# Fitting a nanobody to a Rieske domain protein

The target is a Rieske domain-containing protein from the bacterial family Weeksellaceae, and the sequence used may be just one domain of it.

Target sequence: MKKTFSFISIFILLTFSFLNINSCSNRDDTVSCFPNSTINVNLNLNLAAYNDLNFVGQPIYIDEQQSGTRGLIVVRTLDNPATFKVYDRNAPHLCPDNNTTLEVKDNLYIICPKDNSKWFLNNGSPAQGATTGLPPKMYFWNYDAGTKNLSLYN

Starting nanobody: EVQLVESGGGLVQPGGSLRLSCAASGFKTGIVTMAWYRQAPGKGRELVAGIDSDGDSVYADSVKGRFTISRDNAKNTLYLQMNSLRPEDTAVYYCAALDKDRGKPGPFDHWGQGTLVTVSS

The predicted pose of the binder on its target:
Amino acid sequence: MKKTFSFISIFILLTFSFLNINSCSNRDDTVSCFPNSTINVNLNLNLAAYNDLNFVGQPIYIDEQQSGTRGLIVVRTLDNPATFKVYDRNAPHLCPDNNTTLEVKDNLYIICPKDNSKWFLNNGSPAQGATTGLPPKMYFWNYDAGTKNLSLYN
Amino acid sequence: EVQLVESGGGLVQPGGSLRLSCAASGFKTGIVTMAWYRQAPGKGRELVAGIDSDGDSVYADSVKGRFTISRDNAKNTLYLQMNSLRPEDTAVYYCAALDKDRGKPGPFDHWGQGTLVTVSS
């Protein structure tokens, strides 16, 4: 029984270590004053307001209930399978004020008007000339191609 | 009339190289942003690379380090140098252009008809 118990303990430790390695999630670091809130938005891409999300590279602003304090930037990055990026419009590195709401620029970038911080729209990476290494805060999504319902959540 | 005309597509073996060109004409207010998109058989369209008027570029993760976007503003011509090509790069490649600065998101204003790249042995 001692050998069997030892094998079970080793197996549990190995599986626990493997799970810990695989538990790396979409953790976005943000400034301590970042206005965290519940994100829970459902979009029907059949509606005219959301039609641009049927096309790759056509970002939109979302300002719905439970879309955060300053709304979201949403963009389709791939058609098959349908793939999206969902960004909080609050700057990750600055406390909110009148000029810290992130904007889409040139369909390629996210820019902070306050300090001209710049990120690639397609993946959230800092662009050349960025003032911070922090990416825009990102959220999860789920898409049902049959109904064209896109859920955005944290 | 605004026109975008792609060229340079063709058949190439895996590991080979191609250079795509997109000649832009008819823009009255200048071109803010140009980009390459691609659509593989049976798949949707995706961004490959983009470049703004300042020469800042962006790449899809799948092509970083292999593809280089560049732009000749004097000729209004966009280029895509494609190195280390793989079968999954097989697609119709489209040139897109934005001829306005926008304070909010929207579609690219103009698209080319595409050029076919086939990567096969």

The site is mostly strands and loops, including the target stretches V56 to Y61 and V104 to Y109, along with K118, F120 and N122. Numbering is sequential along each chain and follows no antibody scheme. Every structure and outcome here comes from a model's prediction, and none from an experiment.

Each variant makes one swap in the incumbent, the best binder so far, and replaces it only if predicted to bind better.

## CDR3 and the surface around target Y61

Problem: P105I replaces a CDR3 proline that rests against target P59, I60, Y61 and V104. Is this variant predicted to retain less affinity than the starting design?

Solution: Yes, it is predicted to retain less, so proline stays. The variant has no reliable modelled pose, leaving its contacts unknown. Isoleucine is also nonpolar, which suggests that proline's compact ring or its restraint on the backbone is what matters.

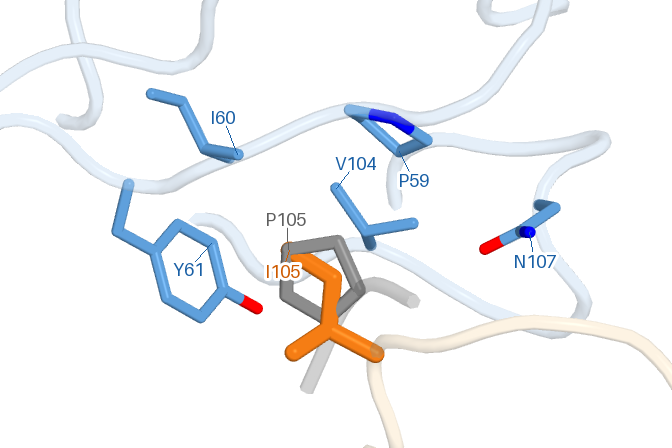
P105I is shown near target P59, I60, Y61, V104 and N107, with the old side chain gray, the new one orange and target residues blue. Each close-up shows one of several predicted models, with close polar atoms joined by dashes; some don't hold up in repeat predictions, and the text doesn't count them.

Problem: G103E adds an acid where a CDR3 glycine only grazes target Y61. Should this variant bind worse than the incumbent?

Solution: No, predicted binding is about the same, and the swap is dropped. Glutamate also just grazes Y61. Binder T33 gains contacts with target D106 as binder V32 loses one, and the binder's R45 and D101 lose their links to target D79 and K105, respectively. These changes may roughly cancel.

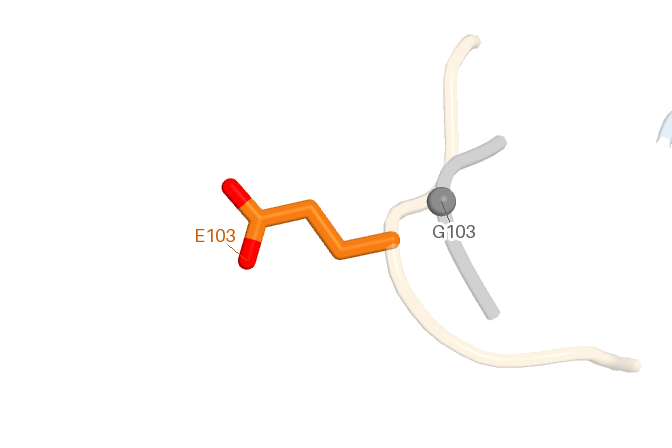
G103E is shown with no target residue near enough to draw.

Problem: K104V replaces a CDR3 lysine that lies against target Y61. Would the nanobody bind better or worse?

Solution: Neither, as predicted binding is similar, and lysine stays. Valine makes no lasting contact with the target, so the lysine's contact with Y61 probably contributes little.

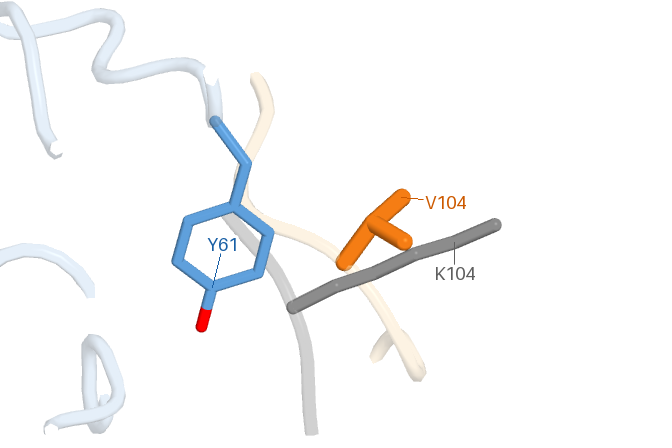
K104V is shown beside target Y61.

## The loops around target K105 to Y109

Problem: D52W replaces a CDR2 aspartate that forms a salt bridge with target K118, touches Y109 and sits near the like charge of D106. Would binding be unaffected?

Solution: No, predicted binding drops sharply, and the swap is rejected. The variant cannot be placed on the target with confidence. Removing the charge could ease repulsion from D106, but a bulky indole may simply not fit here.

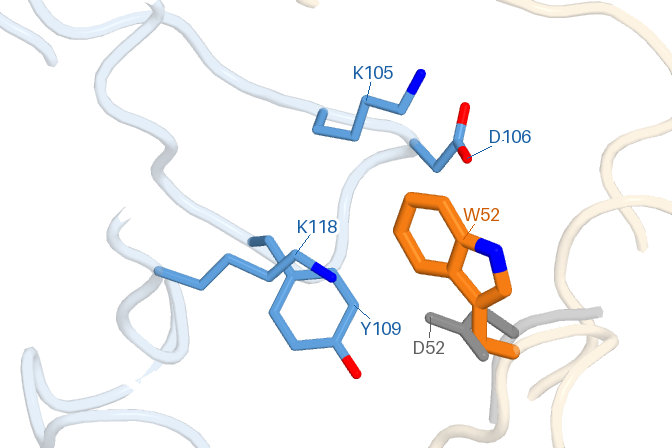
D52W is shown with target K105, D106, Y109 and K118.

Problem: P107Y replaces a CDR3 proline in slight contact with target Q58 and N107. What is the binding outcome?

Solution: A predicted reduction, so proline stays. No trustworthy pose emerges to explain it. Since the proline touches so little, it may serve to shape the loop, or tyrosine may be too large for the space.

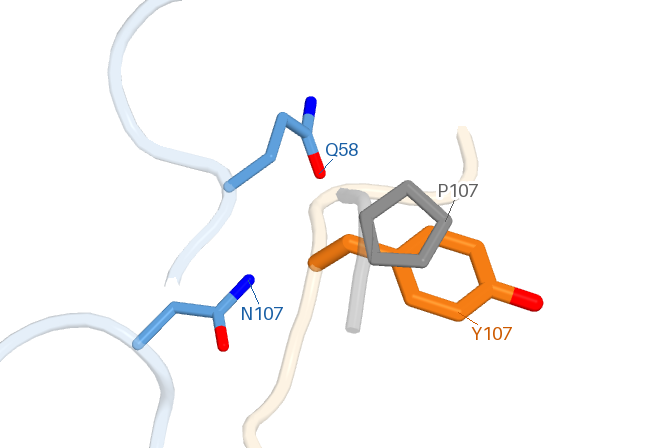
P107Y is laid onto the earlier design's pose, beside target Q58 and N107.

Problem: T33S trims a CDR1 threonine that hydrogen-bonds to the backbone of target D106 and leans on L108. Does this variant retain less affinity than the incumbent?

Solution: No, it is predicted to hold more, and it becomes the incumbent. Serine keeps the hydrogen bond and gives up the L108 contact. Binder D52 gains a salt bridge to target K105 and contact with D106, while binder S53 gains a hydrogen bond to K105 and binder D101 loses its bridge to that lysine. Removing a methyl group may let CDR2 settle closer.

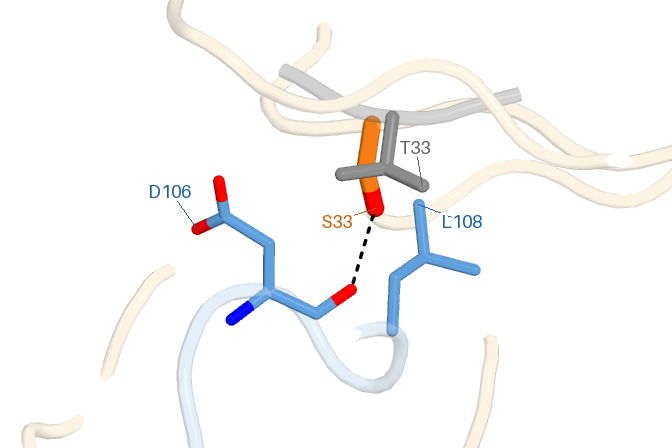
T33S is shown with target D106 and L108.

Problem: D52S replaces the CDR2 aspartate, which now pairs with target K105 and K118 and lies against Y109 and the like-charged D106. Should this variant bind worse?

Solution: No, it is expected to bind about as well, and the incumbent stands. Serine keeps only the Y109 contact, and binder S57 loses a backbone hydrogen bond to that tyrosine. Relief from repulsion may offset the lost salt bridges. Together with D52W, this suggests that size matters more than charge here.

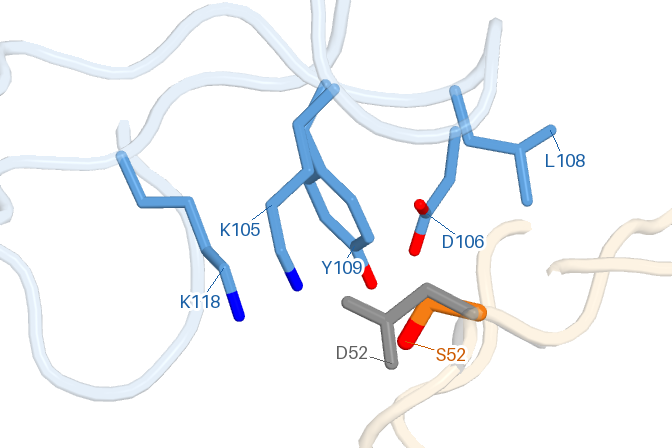
D52S is shown among target K105, D106, L108, Y109 and K118.

## The surface around target L108

Problem: M34W enlarges a CDR1 methionine that only brushes target L108. Would the nanobody bind better or worse?

Solution: Better, by prediction, so M34W joins T33S in the incumbent. Tryptophan likewise only brushes L108, and binder S57 loses its backbone hydrogen bond to target Y109. The contacts do not explain the gain, though altered packing within the nanobody is one possibility.

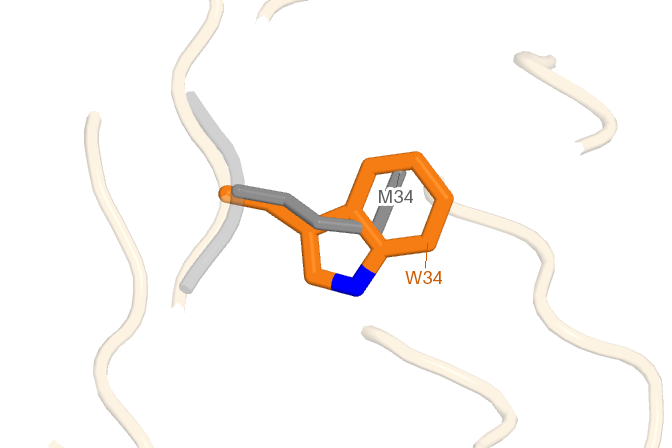
M34W is shown with no target residue within drawing range.

Problem: A35I enlarges a CDR1 alanine that scarcely reaches target L108. Is it true that binding would be unaffected?

Solution: No, predicted binding drops, and alanine stays. Isoleucine does pack against L108, but more contact need not mean a better fit. Its branched side chain may crowd its neighbors.

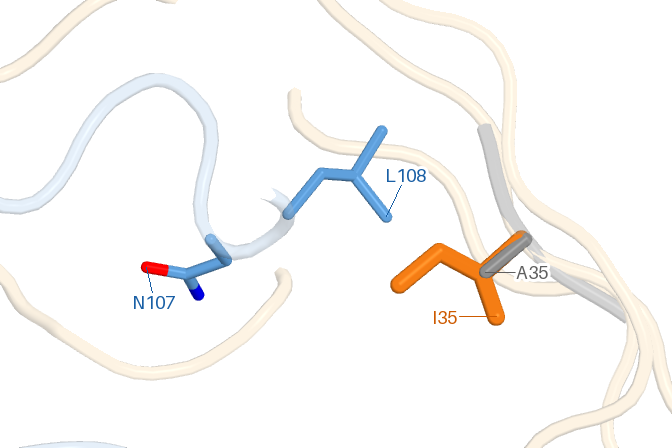
A35I is shown with target N107 and L108.

Problem: S33L replaces the CDR1 serine that sits against target D106 and hydrogen-bonds to its backbone. What happens to binding?

Solution: A large predicted reduction, so serine stays. The variant has no dependable pose. Leucine lacks the hydroxyl that serine and threonine share and is bigger than either, so this position probably needs a small hydrogen-bonding side chain.

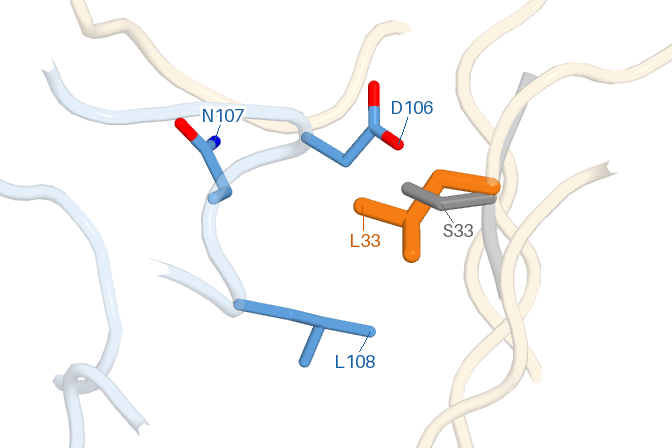
S33L is shown with target D106, N107 and L108.

Problem: F108W replaces a CDR3 phenylalanine that rests on target N107. Does this variant retain less affinity than the incumbent?

Solution: No, it is predicted to hold more, and F108W is carried forward with T33S and M34W. Tryptophan keeps the N107 contact, reaches target L108 and hydrogen-bonds to the backbone of target G57. Elsewhere, binder L47 loses contact with target F120, and binder D101 no longer sits near the like charge of target D106. The indole probably helps by offering a broader ring and an NH donor that phenylalanine lacks.

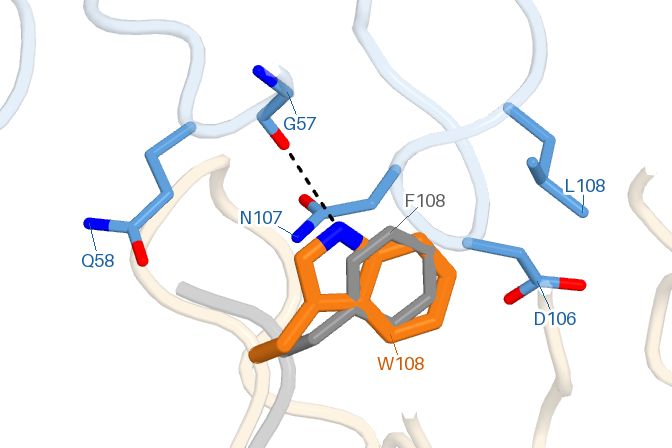
F108W is shown among target G57, Q58, D106, N107 and L108.

Problem: I51M replaces a CDR2 isoleucine with only marginal contact to target L108. Should this variant bind worse?

Solution: No, predicted binding is about the same, and isoleucine stays. Methionine is just as marginal, although binder L98 gains contact with target N107. Exchanging nonpolar side chains of similar size seems to matter little here.

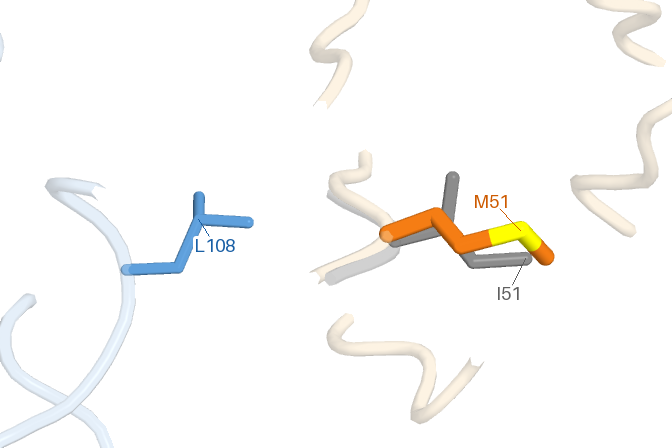
I51M is shown beside target L108.

## The CDR2 and CDR3 sides of the site

Problem: D54W replaces a CDR2 aspartate that forms a salt bridge with target K105 in the incumbent. Would the nanobody bind better or worse?

Solution: Worse, according to the prediction, so aspartate stays. Tryptophan finds no stable contact. Binder D52 also loses its bridge to K105, and binder S53 loses its hydrogen bonds to target D106. The swap appears to unsettle a whole polar network, whether through lost charge or added bulk.

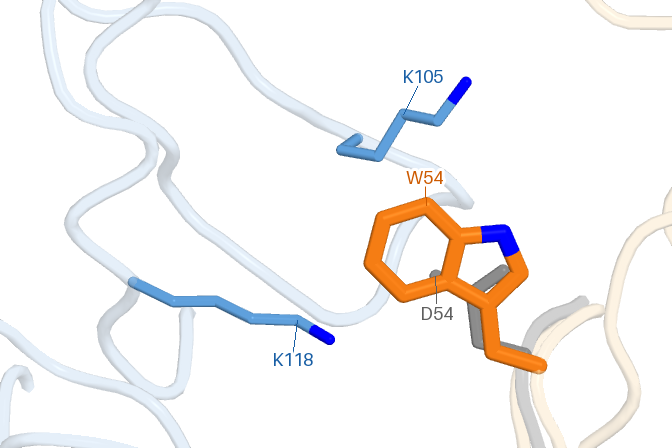
D54W is shown with target K105 and K118.

Problem: S57L replaces a CDR2 serine that lightly touches target Y109 and F120. Would binding be unaffected?

Solution: Yes, predicted binding is essentially unchanged, and the swap is not kept. Leucine's backbone hydrogen-bonds to Y109, and binder W108 gains a backbone hydrogen bond to target Q58. Neither bond uses the new side chain, which may be why it adds little.

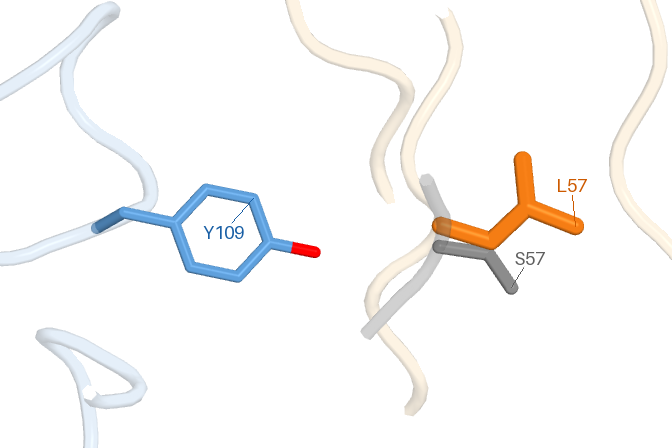
S57L is shown beside target Y109.

Problem: P105S puts a small polar residue in place of the CDR3 proline nestled against target P59, I60, Y61 and V104. What is the binding outcome?

Solution: A predicted reduction, so the incumbent stands. Serine keeps only the V104 contact, and binder G106 loses its backbone hydrogen bond to target N107. New contacts from binder V32 to target D106 and from binder W108 to target Q58 apparently do not compensate. With isoleucine also disfavored, proline likely supplies both a fitting surface and the loop's shape.

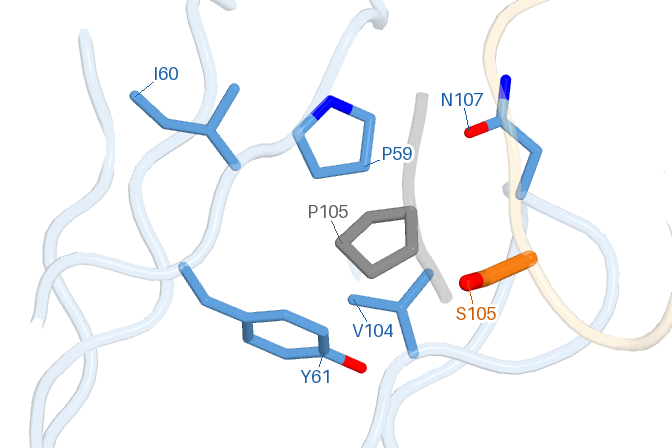
P105S is shown with target P59, I60, Y61, V104 and N107.

Problem: S57R puts a long, positive side chain where the CDR2 serine skims target Y109 and F120. Does this variant retain less affinity?

Solution: No, it is predicted to retain about the same, and serine stays. Like leucine, arginine makes a backbone hydrogen bond to Y109. Similar results for such different residues suggest that this side chain has little role in binding.

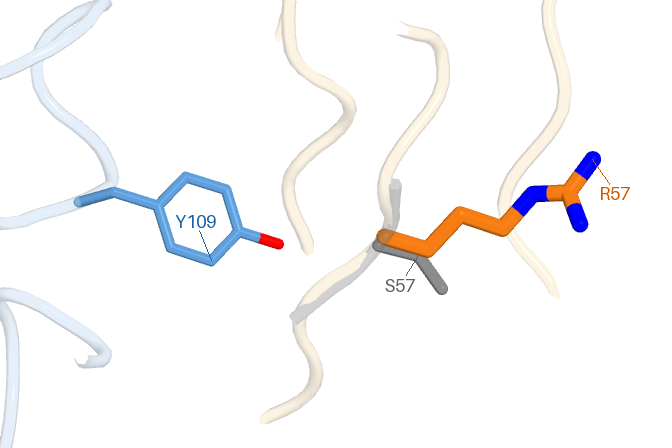
S57R is shown beside target Y109.

## The whole interface

The best design carries T33S, M34W and F108W, and it is predicted to bind far better than the starting nanobody, with a confidently modelled interface.

Final sequence: EVQLVESGGGLVQPGGSLRLSCAASGFKTGIVSWAWYRQAPGKGRELVAGIDSDGDSVYADSVKGRFTISRDNAKNTLYLQMNSLRPEDTAVYYCAALDKDRGKPGPWDHWGQGTLVTVSS

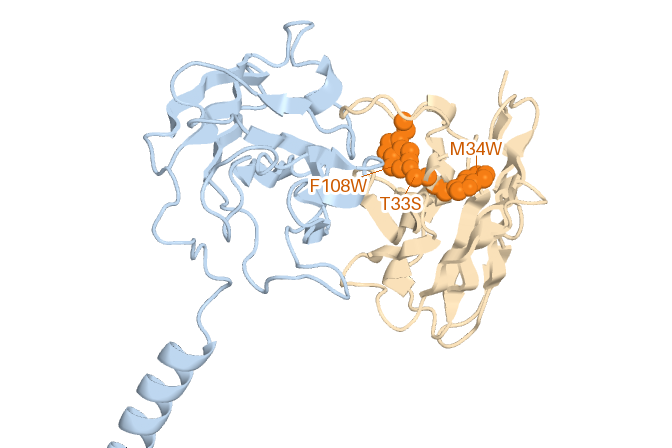
The final complex is shown with the target pale blue, the binder pale orange and the side chains that differ from the start as orange spheres.

The predictions favor a binder that surrounds the target's K105 to Y109 stretch with all three CDRs. In CDR1, they favor a small hydroxyl side chain at position 33 to bond with the backbone of target D106, alanine over isoleucine at 35, and tryptophan at 34 for reasons the contacts leave open.

In CDR2, they favor compact polar residues facing target K105, D106 and K118, with aspartate at binder position 54 and either aspartate or serine at 52. In CDR3, they favor proline at 105 against target P59 to Y61 and V104, proline at 107, and tryptophan at 108, where it both packs and reaches the backbone of target G57.

Binder positions 51, 57, 103 and 104 accept the swaps tried without a predicted gain. The changes to avoid are bulky side chains at binder positions 33, 35, 52 and 54, and the loss of either CDR3 proline.